The target is a colicin D immunity protein domain-containing protein from the bacterium Saprospira grandis; the sequence may be one domain of it: MLKKIATDINRLADMIWGEDYYDETEIDEFATAIDVDLGLYQLDSRKRYDPELEELRLKFIKILADWESIR
The binder is an antibody Fv, a VH paired with a VL, and it starts out as: VH: EVQLVESGGGLVQPGGSLRLSCATSGYTTDEGSMHWMRQAPGKGLEWVAGIYLDDGSTSYADSVKGRFTISVDKSKNTLYLQMNSLRAEDTAVYYCARSPYTTTKPPPLVFQVWGQGTLVTVSS VL: DIQMTQSPSSLSASVGDRVTITCRASQDISKYLNWYQQKPGKAPKLLIYYADYLNSGVPSRFSGSGSGTDYTLTISSLQPEDFATYYCQQGYSTVSTFGAGTKVEIK

Here is the predicted structure of the unmutated complex.
Amino acid sequence: MLKKIATDINRLADMIWGEDYYDETEIDEFATAIDVDLGLYQLDSRKRYDPELEELRLKFIKILADWESIR
Amino acid sequence: EVQLVESGGGLVQPGGSLRLSCATSGYTTDEGSMHWMRQAPGKGLEWVAGIYLDDGSTSYADSVKGRFTISVDKSKNTLYLQMNSLRAEDTAVYYCARSPYTTTKPPPLVFQVWGQGTLVTVSS
Amino acid sequence: DIQMTQSPSSLSASVGDRVTITCRASQDISKYLNWYQQKPGKAPKLLIYYADYLNSGVPSRFSGSGSGTDYTLTISSLQPEDFATYYCQQGYSTVSTFGAGTKVEIK
């Protein structure tokens, strides 16, 4: 589960700064799906603290902040 | 494991009151939202009320507004539904559920974790 | 409030059939549309979130599609454990609403 989320976060970064064009709606929709997926994993994890989840959440938050700064 | 367990259902006369509880066992977070849904016998699902855990803001279905109050005691990890002025049409199984936190606001409501339900019967 | 119109209200199908259930919102809900499965005496189970993402542990025969106001749940090859009632739900508004449900029965 976290491997899929990590892959999606990397793909989001590539959609924003990669060679291919994606419109803002496509980027926003994919970002929203990742956002929900992180939250659903947290509810399912059954762990009070999951360092892998927190690392991914922080990476995602940075990508969102960078996206907001250039859009 | 995270489990939600509802309690407090029972038989009550019209105009009466009940308080439902939803206890969380296992790991829980202070983020996201908690909600009550209900399902009348043989009928579909209806959302009743929600509370956001970060700021305590609440929302209600029109059918219960002014009669029901949702609240949470974070120290006990327990969600409540105070139901006043009960009517026959409030007869249902009541479920509590959690929706995840998201960075995007307002958070999309996605009901991932549900309790088993508690039956409320409002009858003369 | 956002009204969710779900169709059909019921259907009969055989094991192996392709099943399609539709849900229409009274306004654009930006893909904040979820699907739930419910069996008698049990709480609902989340199948699909954000229109077309499969929840963990849900078989790949389930899929979702749609955008704007029109959304579809598809079961590509119905299995015996799939006979249940299915609900759509919009998570767009802080006042959430469900469709009326679709009962999938054995033919």
């Amino acid at each position: 589960m976290l491997k899929k989320i990590a892959t999606d976060i990397n793909r989001l970064a590539d959609m924003i700064w990669g060679e291919d064009y994606y419109d803002e709606t496509e980027i926003d929709e994919f970002a929203t799906a990742i956002d929900v997926d992180l939250g659903l994993y947290q509810l399912d994890s059954r762990k009070r603290y999951d360092p892998e989840l927190e690392e991914l959440r922080l990476k995602f938050i940075k990508i969102l902040a960078d996206w907001e700064s250039i859009r | 494991e995270v489990q939600l367990v509802e309690s407090g259902g029972g038989l009550v006369q019209p105009g009466g009151s009940l308080r439902l509880s939803c206890a969380t066992s296992g790991y829980t977070t202070d983020e996201g939202s908690m909600h009550w849904m209900r399902q009348a016998p043989g009928k579909g699902l209806e959302w009743v009320a929600g509370i956001y855990l970060d700021d305590g803001s609440t929302s209600y279905a029109d059918s219960v507004k002014g009669r029901f109050t949702i609240s949470v005691d974070k120290s006990k990890n327990t969600l409540y539904l105070q139901m006043n002025s009960l009517r026959a049409e409030d007869t249902a199984v009541y479920y509590c559920a959690r929706s995840p936190y998201t960075t995007t606001k307002p958070p999309p409501l996605v009901f991932q974790v549900w309790g088993q339900g508690t039956l409320v019967t409002v009858s003369s | 409030d956002i009204q969710m119109t779900q169709s059909p209200s019921s259907l009969s199908a055989s094991v192996g059939d392709r099943v399609t259930i539709t849900c229409r919102a009274s306004q654009d809900i930006s893909k904040y549309l979820n699907w739930y499965q419910q069996k008698p005496g049990k709480a609902p189970k989340l199948l699909i979130y954000y229109a077309d993402y499969l929840n963990s542990g849900v078989p790949s025969r389930f899929s979702g599609s749609g955008s704007g106001t029109d959304y579809t749940l598809t079961i590509s090859s119905l299995q015996p454990e799939d006979f249940a009632t299915y609900y759509c739900q919009q998570g767009y508004s802080t006042v959430s609403t469900f469709g009326a449900g679709t009962k999938v029965e054995i033919k």

Residues are counted sequentially along each chain, so these are not standard antibody numbers. Every structure and every outcome here is computed, and none is measured.

Where does the antibody sit? On a mostly helical face of the target. In the middle is a greasy patch: the target's Val36, Leu40, Leu43, Phe60, Ile61 and Leu64. Around it lie acids, Asp28, Glu29, Asp35, Asp37 and Asp44, and on one side a basic stretch with Arg46, Lys47, Arg48 and Arg57. In the starting model the long third loop of VH covers the centre, with Pro100 against Leu40 and Leu43, and Thr103 and Thr104 bonded to Asp35. VL covers the edge near Glu29, Thr32 and Ala33 with Tyr32, Tyr50 and Tyr53, while its Tyr49 reaches Val36, Asp37 and Leu40.

Would changing VH threonine 104 to tyrosine hurt how this binder sticks to the target? Yes, it's predicted to hurt, and the starting design remains the current lead. Thr104 holds the target's Asp35 twice, through its backbone and through its side chain. Tyr104 keeps the backbone bond, but its side chain bonds to Asp28 instead and touches Ala31, Leu64 and Trp67. The new contacts are more numerous, so contacts alone don't explain the loss; perhaps the bulkier ring fits at some cost.

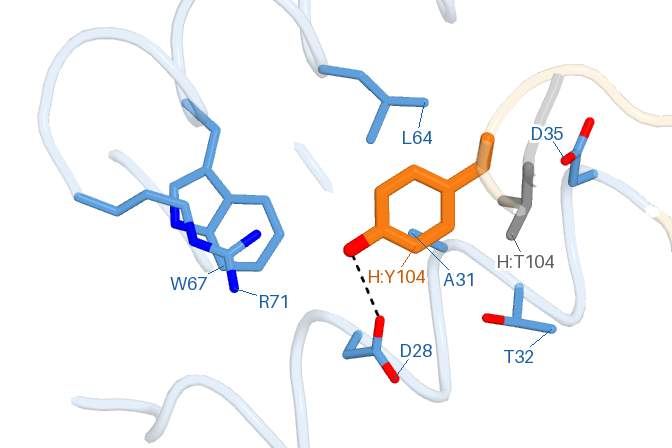
VH threonine 104 to tyrosine, with the old side chain in gray, the new one in orange and target residues including Asp28, Asp35, Leu64 and Trp67 in blue. The close-ups each come from a single predicted structure, whose polar contacts are dashed; the text goes by what most predictions agree on, which may be fewer bonds.

With respect to the target, does the variant with VH glutamine 112 to aspartate and VL tyrosine 53 to leucine bind more tightly than the current lead? No; binding is predicted to be far weaker, and the lead stays. Gln112 rests on the target's Leu40 and bonds to Asp44, while Tyr53 of VL covers Ala33. For the variant, the model offers no reliable placement of either new side chain. An aspartate facing Asp44 would set negative charge against negative charge, a likely part of the problem, but the two substitutions come together and can't be judged apart.

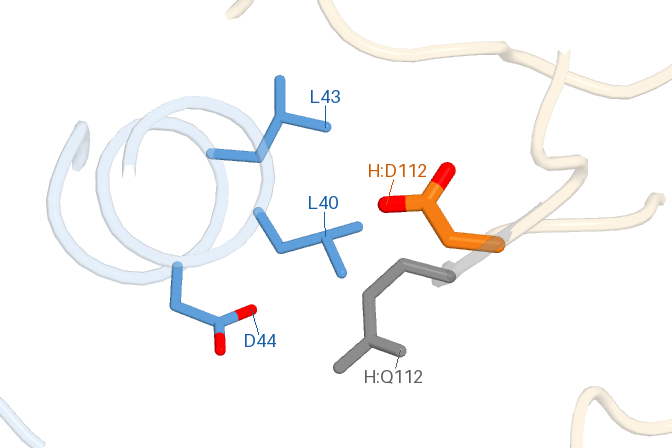
VH glutamine 112 to aspartate, near the target's Leu40, Leu43 and Asp44.

Does VL tyrosine 49 to serine give this binder better affinity for the target than the current lead has? No, much poorer affinity is predicted, and the lead is unchanged. Tyr49 belongs to the framework, yet it lies against the target's Val36, Asp37 and Leu40 and hydrogen-bonds to Asp37. With serine, the modelled interface is no longer trustworthy there. Serine is polar but small, so it probably can't replace the ring's broad contact.

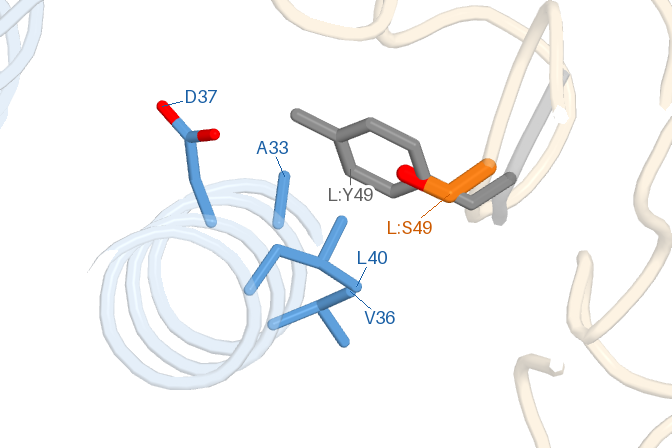
VL tyrosine 49 to serine, near the target's Val36, Asp37 and Leu40.

Is VL tyrosine 53 to phenylalanine tolerated without loss of affinity? No, some affinity is predicted to be lost, and the starting design still leads. This substitution removes one hydroxyl and keeps the ring. Both side chains touch the target's Ala33, and VH Thr29 even picks up a contact with Gln42. The listed contacts therefore don't account for the drop.

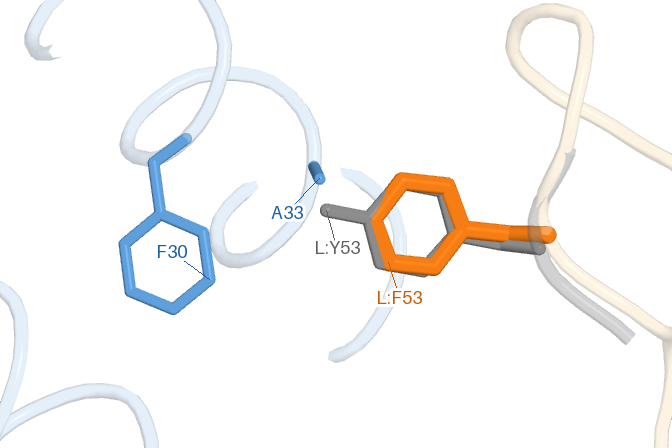
VL tyrosine 53 to phenylalanine, near the target's Phe30 and Ala33.

Up, down, or flat: predicted binding after VH glutamine 112 to tyrosine? Up, and this variant becomes the current lead. Gln112 touches Leu40 and bonds to Asp44. Tyr112 keeps both and adds contact with Leu43. A tyrosine plausibly suits this spot because its ring can cover leucines while its hydroxyl can still pair with an acid. Elsewhere, VH Glu31 gains a salt bridge with the target's Arg57, which may contribute.

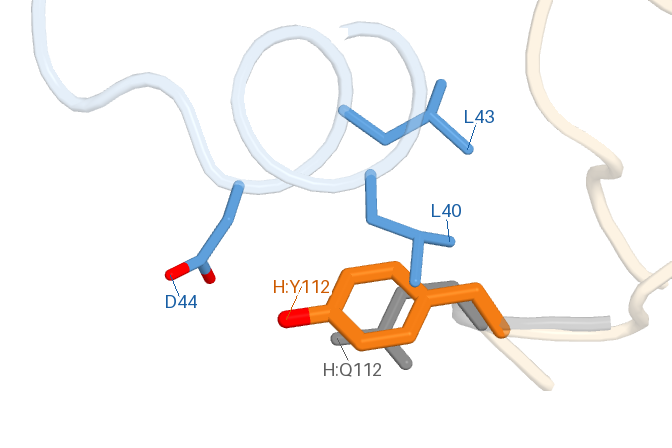
VH glutamine 112 to tyrosine, near the target's Leu40, Leu43 and Asp44.

What is the net effect on binding when the current lead is altered at two VH positions, threonine 102 to lysine and threonine 104 to tyrosine? A large net loss is predicted, so the lead stands. Thr102 sits against the target's Asp35 and Val36, and Thr104 bonds to Asp35. In the variant neither new side chain is placed with confidence. Lysine's charge might have been expected to welcome Asp35, but that promise isn't borne out here. The pair doesn't reveal which substitution does more damage.

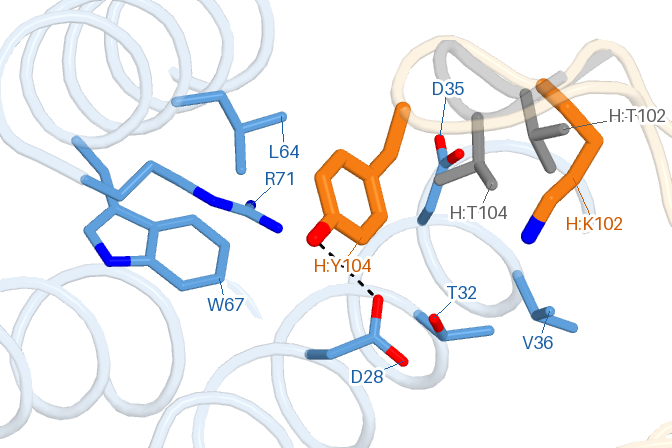
VH threonine 102 to lysine and threonine 104 to tyrosine, near target residues including Asp28, Asp35, Val36 and Leu64.

Would VH tyrosine 112 to asparagine hurt how this binder sticks to the target? Yes, it's expected to hurt, and Tyr112 stays in the lead. The tyrosine touches the target's Leu40, Leu43 and Asp44 and bonds to Asp44; the asparagine retains only Leu40. Asparagine is polar but short and has no ring, which probably explains the lost reach.

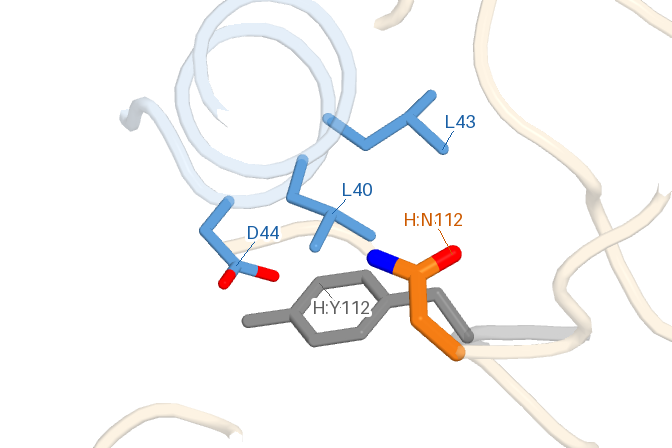
VH tyrosine 112 to asparagine, near the target's Leu40, Leu43 and Asp44.

With respect to the target, does the VH proline 100 to isoleucine variant bind more tightly than the current lead? No; binding is predicted to be far weaker, and the lead is kept. Pro100 nestles against the target's Gly39, Leu40 and Leu43. Isoleucine is also greasy, yet the model can't place it dependably. Since greasiness is retained, the shape or stiffness that proline gives the loop may be what matters.

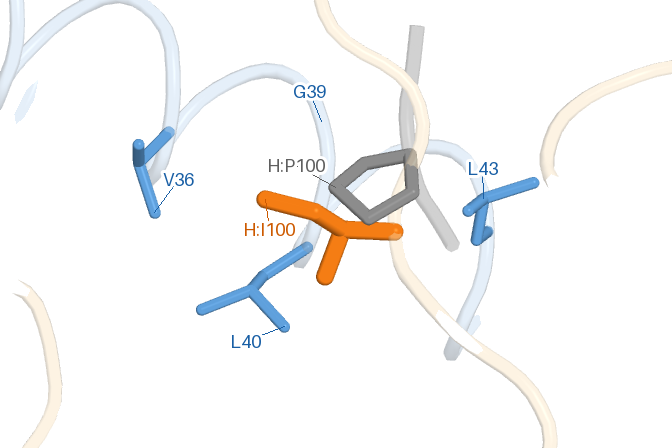
VH proline 100 to isoleucine, near the target's Val36, Gly39, Leu40 and Leu43.

Does the pair VH valine 110 to asparagine and VL tyrosine 53 to methionine give this binder better affinity for the target than the current lead has? No, the prediction is much poorer affinity, and the lead doesn't change. Val110 makes only slight contact with the target's Val36 and Leu40, and Tyr53 covers Ala33. Neither replacement gets a dependable position. A polar asparagine beside greasy residues is a doubtful match, but the pairing prevents assigning blame.

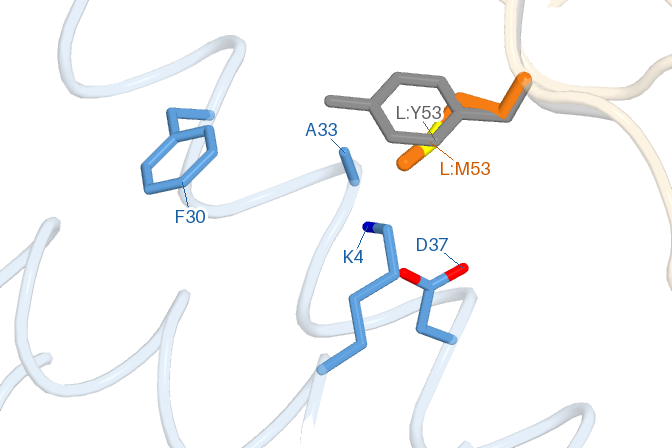
VL tyrosine 53 to methionine, laid onto the earlier design's pose, near the target's Phe30, Ala33 and Asp37.

Is VL tyrosine 53 to tryptophan tolerated without loss of affinity? No, a large loss is predicted, and Tyr53 remains. The tyrosine's contact is with the target's Ala33, and the tryptophan has no confident placement to compare with it. Tryptophan is aromatic too, but larger, so this edge may have no room for the extra bulk.

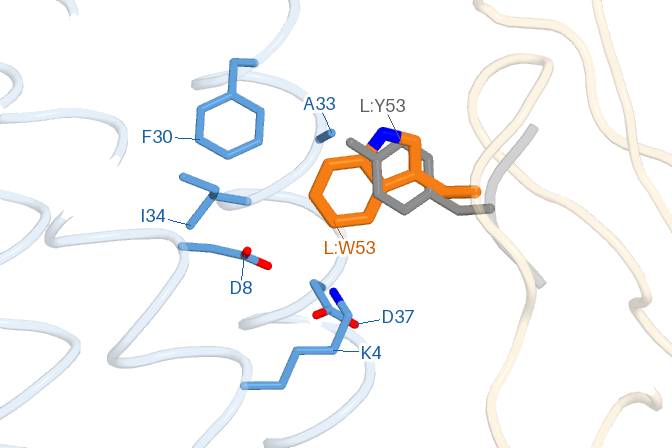
VL tyrosine 53 to tryptophan, near target residues including Phe30, Ala33 and Asp37.

Up, down, or flat: predicted binding after VH proline 100 to arginine together with VH tyrosine 101 to tryptophan? Down, and far down, so the lead holds. Pro100 lies on Gly39, Leu40 and Leu43 of the target, and Tyr101 on Arg57. Both contacts lack a reliable counterpart in the variant. A charged arginine is a poor match for leucines, which may be part of it, though the tryptophan's share is unknown.

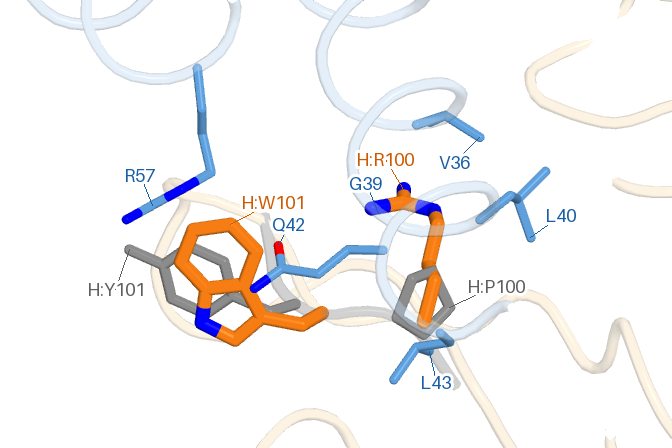
VH proline 100 to arginine and tyrosine 101 to tryptophan, near target residues including Leu40, Leu43 and Arg57.

What is the net effect on binding when the current lead, now carrying VH Tyr112, is altered by VL tyrosine 53 to phenylalanine? A large net loss is predicted, and the lead stays. In the starting design the same substitution costs less and keeps its contact with the target's Ala33. Here the phenylalanine's position is uncertain. Only the hydroxyl is removed, so it seems to matter, although no listed contact shows how.

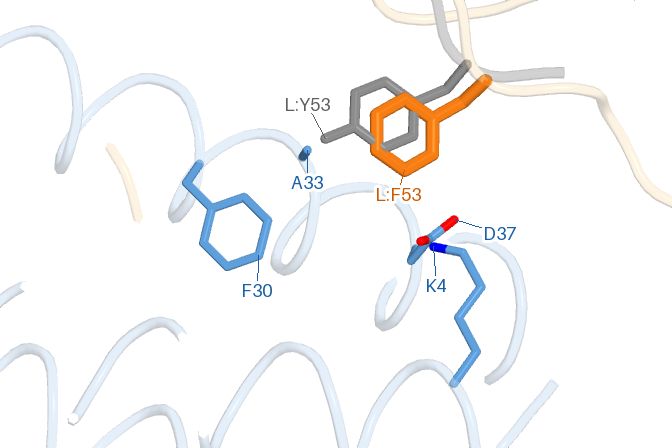
VL tyrosine 53 to phenylalanine in the Tyr112 background, near the target's Phe30, Ala33 and Asp37.

Would VH threonine 103 to isoleucine, joined with VL tyrosine 32 to arginine, hurt how this binder sticks to the target? No, it should actually help, and the pair enters the current lead. Residue 103 bonds to the target's Asp35 through its backbone, so that bond survives the change. Its side chain moves from touching Leu64 to touching Phe60 and Ile61, where a greasy isoleucine is at home. Arg32 has little contact with Thr32 in this model, less than Tyr32 had. That makes isoleucine the likelier source of the gain, but the pair doesn't prove it.

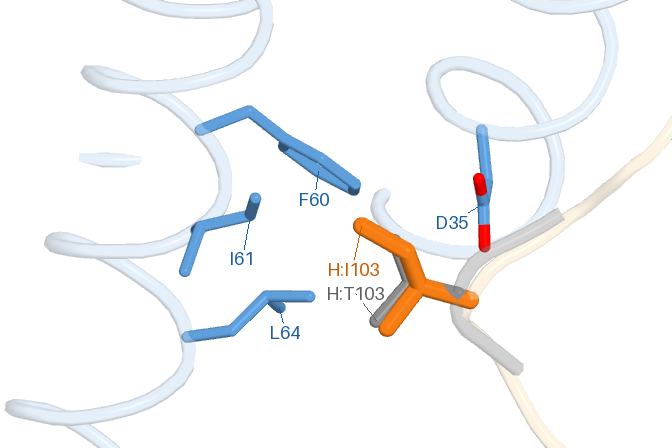
VH threonine 103 to isoleucine, near the target's Asp35, Phe60, Ile61 and Leu64.

With respect to the target, does the VH threonine 104 to tyrosine variant bind more tightly than this new lead? No, binding is predicted to be essentially unchanged, and the lead keeps its threonine. As before, the backbone bond to the target's Asp35 persists while the side chain bonds to Asp28 rather than Asp35. One bond to an acid appears to be traded for another. The same substitution is predicted to hurt the starting design, so its effect depends on the surroundings.

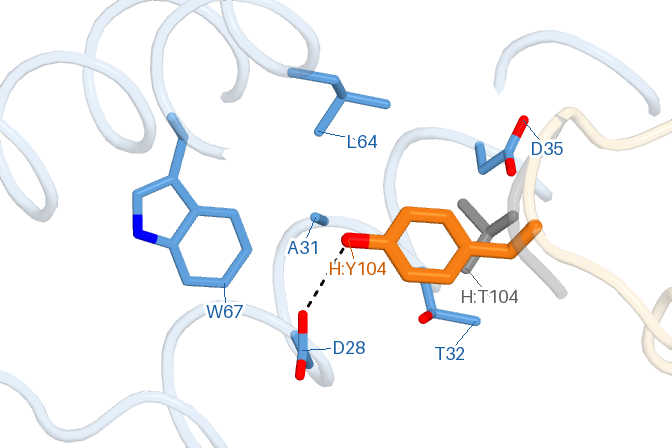
VH threonine 104 to tyrosine in the Ile103 and Arg32 background, near target residues including Asp28, Asp35 and Leu64.

Does VH threonine 102 to tyrosine give this binder better affinity for the target than the current lead has? No, much poorer affinity is predicted, and Thr102 stays. Both residues touch the target's Asp35 and Val36, and VH Ile103 even gains Leu64. The visible loss is VL Tyr49's packing against Asp37. Perhaps the larger side chain crowds its neighbours, but the contacts alone hardly explain so large a drop.

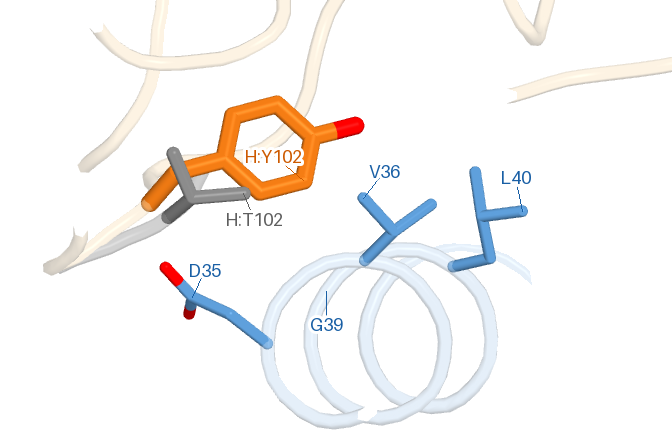
VH threonine 102 to tyrosine, near the target's Asp35, Val36, Gly39 and Leu40.

Is VL tyrosine 50 to methionine tolerated without loss of affinity? Yes, and affinity is even predicted to improve, so methionine joins the current lead. Tyr50 touches the target's Glu29, Thr32 and Ala33; Met50 keeps the last two and gives up Glu29. Around it the bonds rearrange: VL Lys31 loses its salt bridge with Glu29, VL Ser30 gains a hydrogen bond to that same acid, and VH Glu1 gains a salt bridge with Arg46. Methionine's slim, flexible, greasy chain plausibly suits Ala33, but the gain may owe as much to the rearrangement.

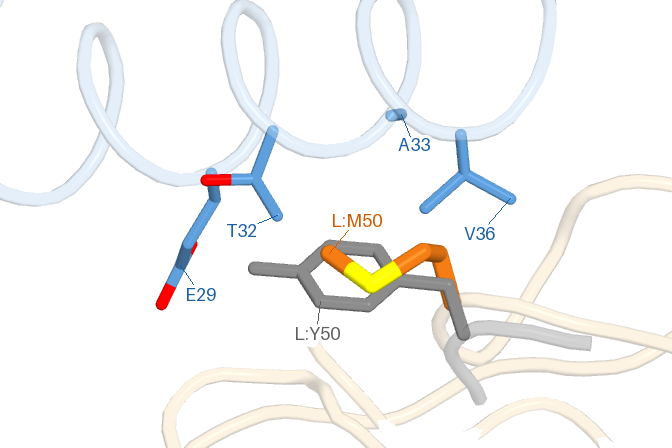
VL tyrosine 50 to methionine, near the target's Glu29, Thr32, Ala33 and Val36.

Up, down, or flat: predicted binding after VH isoleucine 103 to valine and VL tyrosine 49 to lysine? Down, by a wide margin, and the lead stays. Val103 keeps the backbone bond to the target's Asp35 but loses Phe60 and Ile61, in line with its shorter side chain. Lys49 forms a salt bridge with Asp37 and still touches Val36 and Leu40. That attraction doesn't rescue the pair, and the two effects can't be separated.

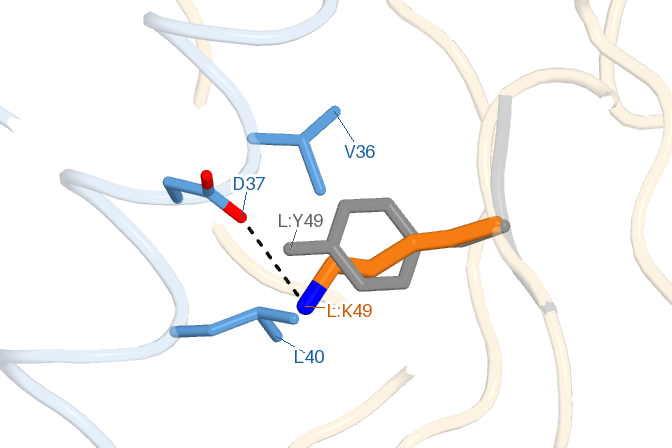
VL tyrosine 49 to lysine, near the target's Val36, Asp37 and Leu40.

What is the net effect on binding when the current lead is altered by VH tyrosine 112 to leucine and VL serine 30 to arginine? A net loss is predicted, and the lead is retained. Leu112 still covers the target's Leu40 and Leu43 but gives up Asp44, as a side chain with no polar group would. Arg30 swaps serine's bond to Glu29 for a salt bridge with Asp28. Losing the tyrosine's bond to Asp44 is a plausible cause, though the pair leaves it unproven.

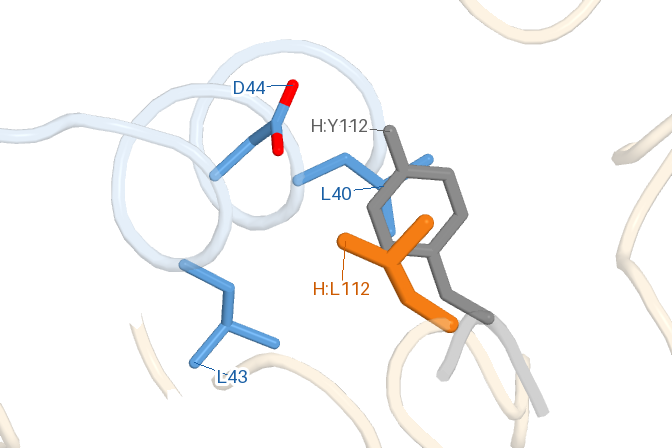
VH tyrosine 112 to leucine, near the target's Leu40, Leu43 and Asp44.

The best design overall is therefore the lead that carries VH Tyr112 and Ile103 with VL Arg32 and Met50, and it is predicted to bind far better than the starting design: VH: EVQLVESGGGLVQPGGSLRLSCATSGYTTDEGSMHWMRQAPGKGLEWVAGIYLDDGSTSYADSVKGRFTISVDKSKNTLYLQMNSLRAEDTAVYYCARSPYTITKPPPLVFYVWGQGTLVTVSS VL: DIQMTQSPSSLSASVGDRVTITCRASQDISKRLNWYQQKPGKAPKLLIYMADYLNSGVPSRFSGSGSGTDYTLTISSLQPEDFATYYCQQGYSTVSTFGAGTKVEIK

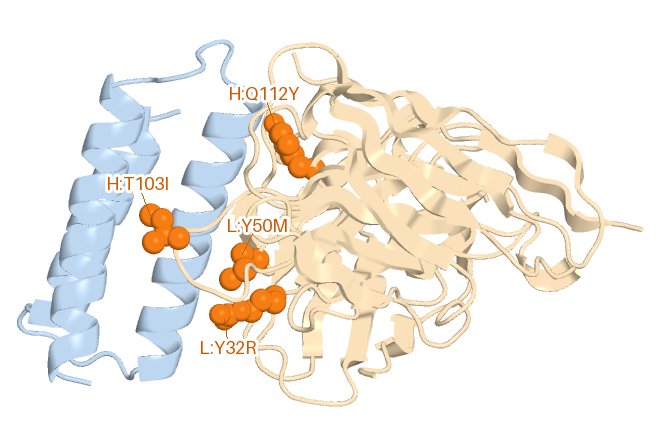
The whole final complex, with the target in pale blue, the binder in pale orange and the side chains that differ from the start as orange spheres.

So what does this target want from a binder? The predictions favor a VH third loop that is greasy in the centre and able to bond at the rim. At VH 112 they favor tyrosine, which covers Leu40 and Leu43 and also bonds to Asp44; asparagine falls short, and leucine and aspartate do no better in their pairs. At VH 100 they favor proline against the leucines, since even isoleucine fares far worse. At VH 103 isoleucine looks well suited to Phe60 and Ile61, though it is only ever tried alongside another change. Threonine is the safer choice at VH 102, and at VH 104 it holds Asp35, with tyrosine there ranging from harmful to neutral.

On the VL side, the predictions favor keeping tyrosine at 49, where ring and hydroxyl together serve Val36, Leu40 and Asp37, and at 53, where no replacement does well, not even phenylalanine. Methionine is favored at 50, beside Thr32 and Ala33. Arginine at 32 is acceptable in company with Ile103, and in the final model it reaches Asp28 with a salt bridge, though its own contribution remains open.

What is best avoided? Above all, trimming or reshaping the side chains that cover the leucine patch. A new charge is no sure remedy either: the lysines tried near Asp35 and Asp37 both belong to variants predicted to be far weaker, even where a salt bridge forms. At this site, a good fit seems to count for more than one extra attraction.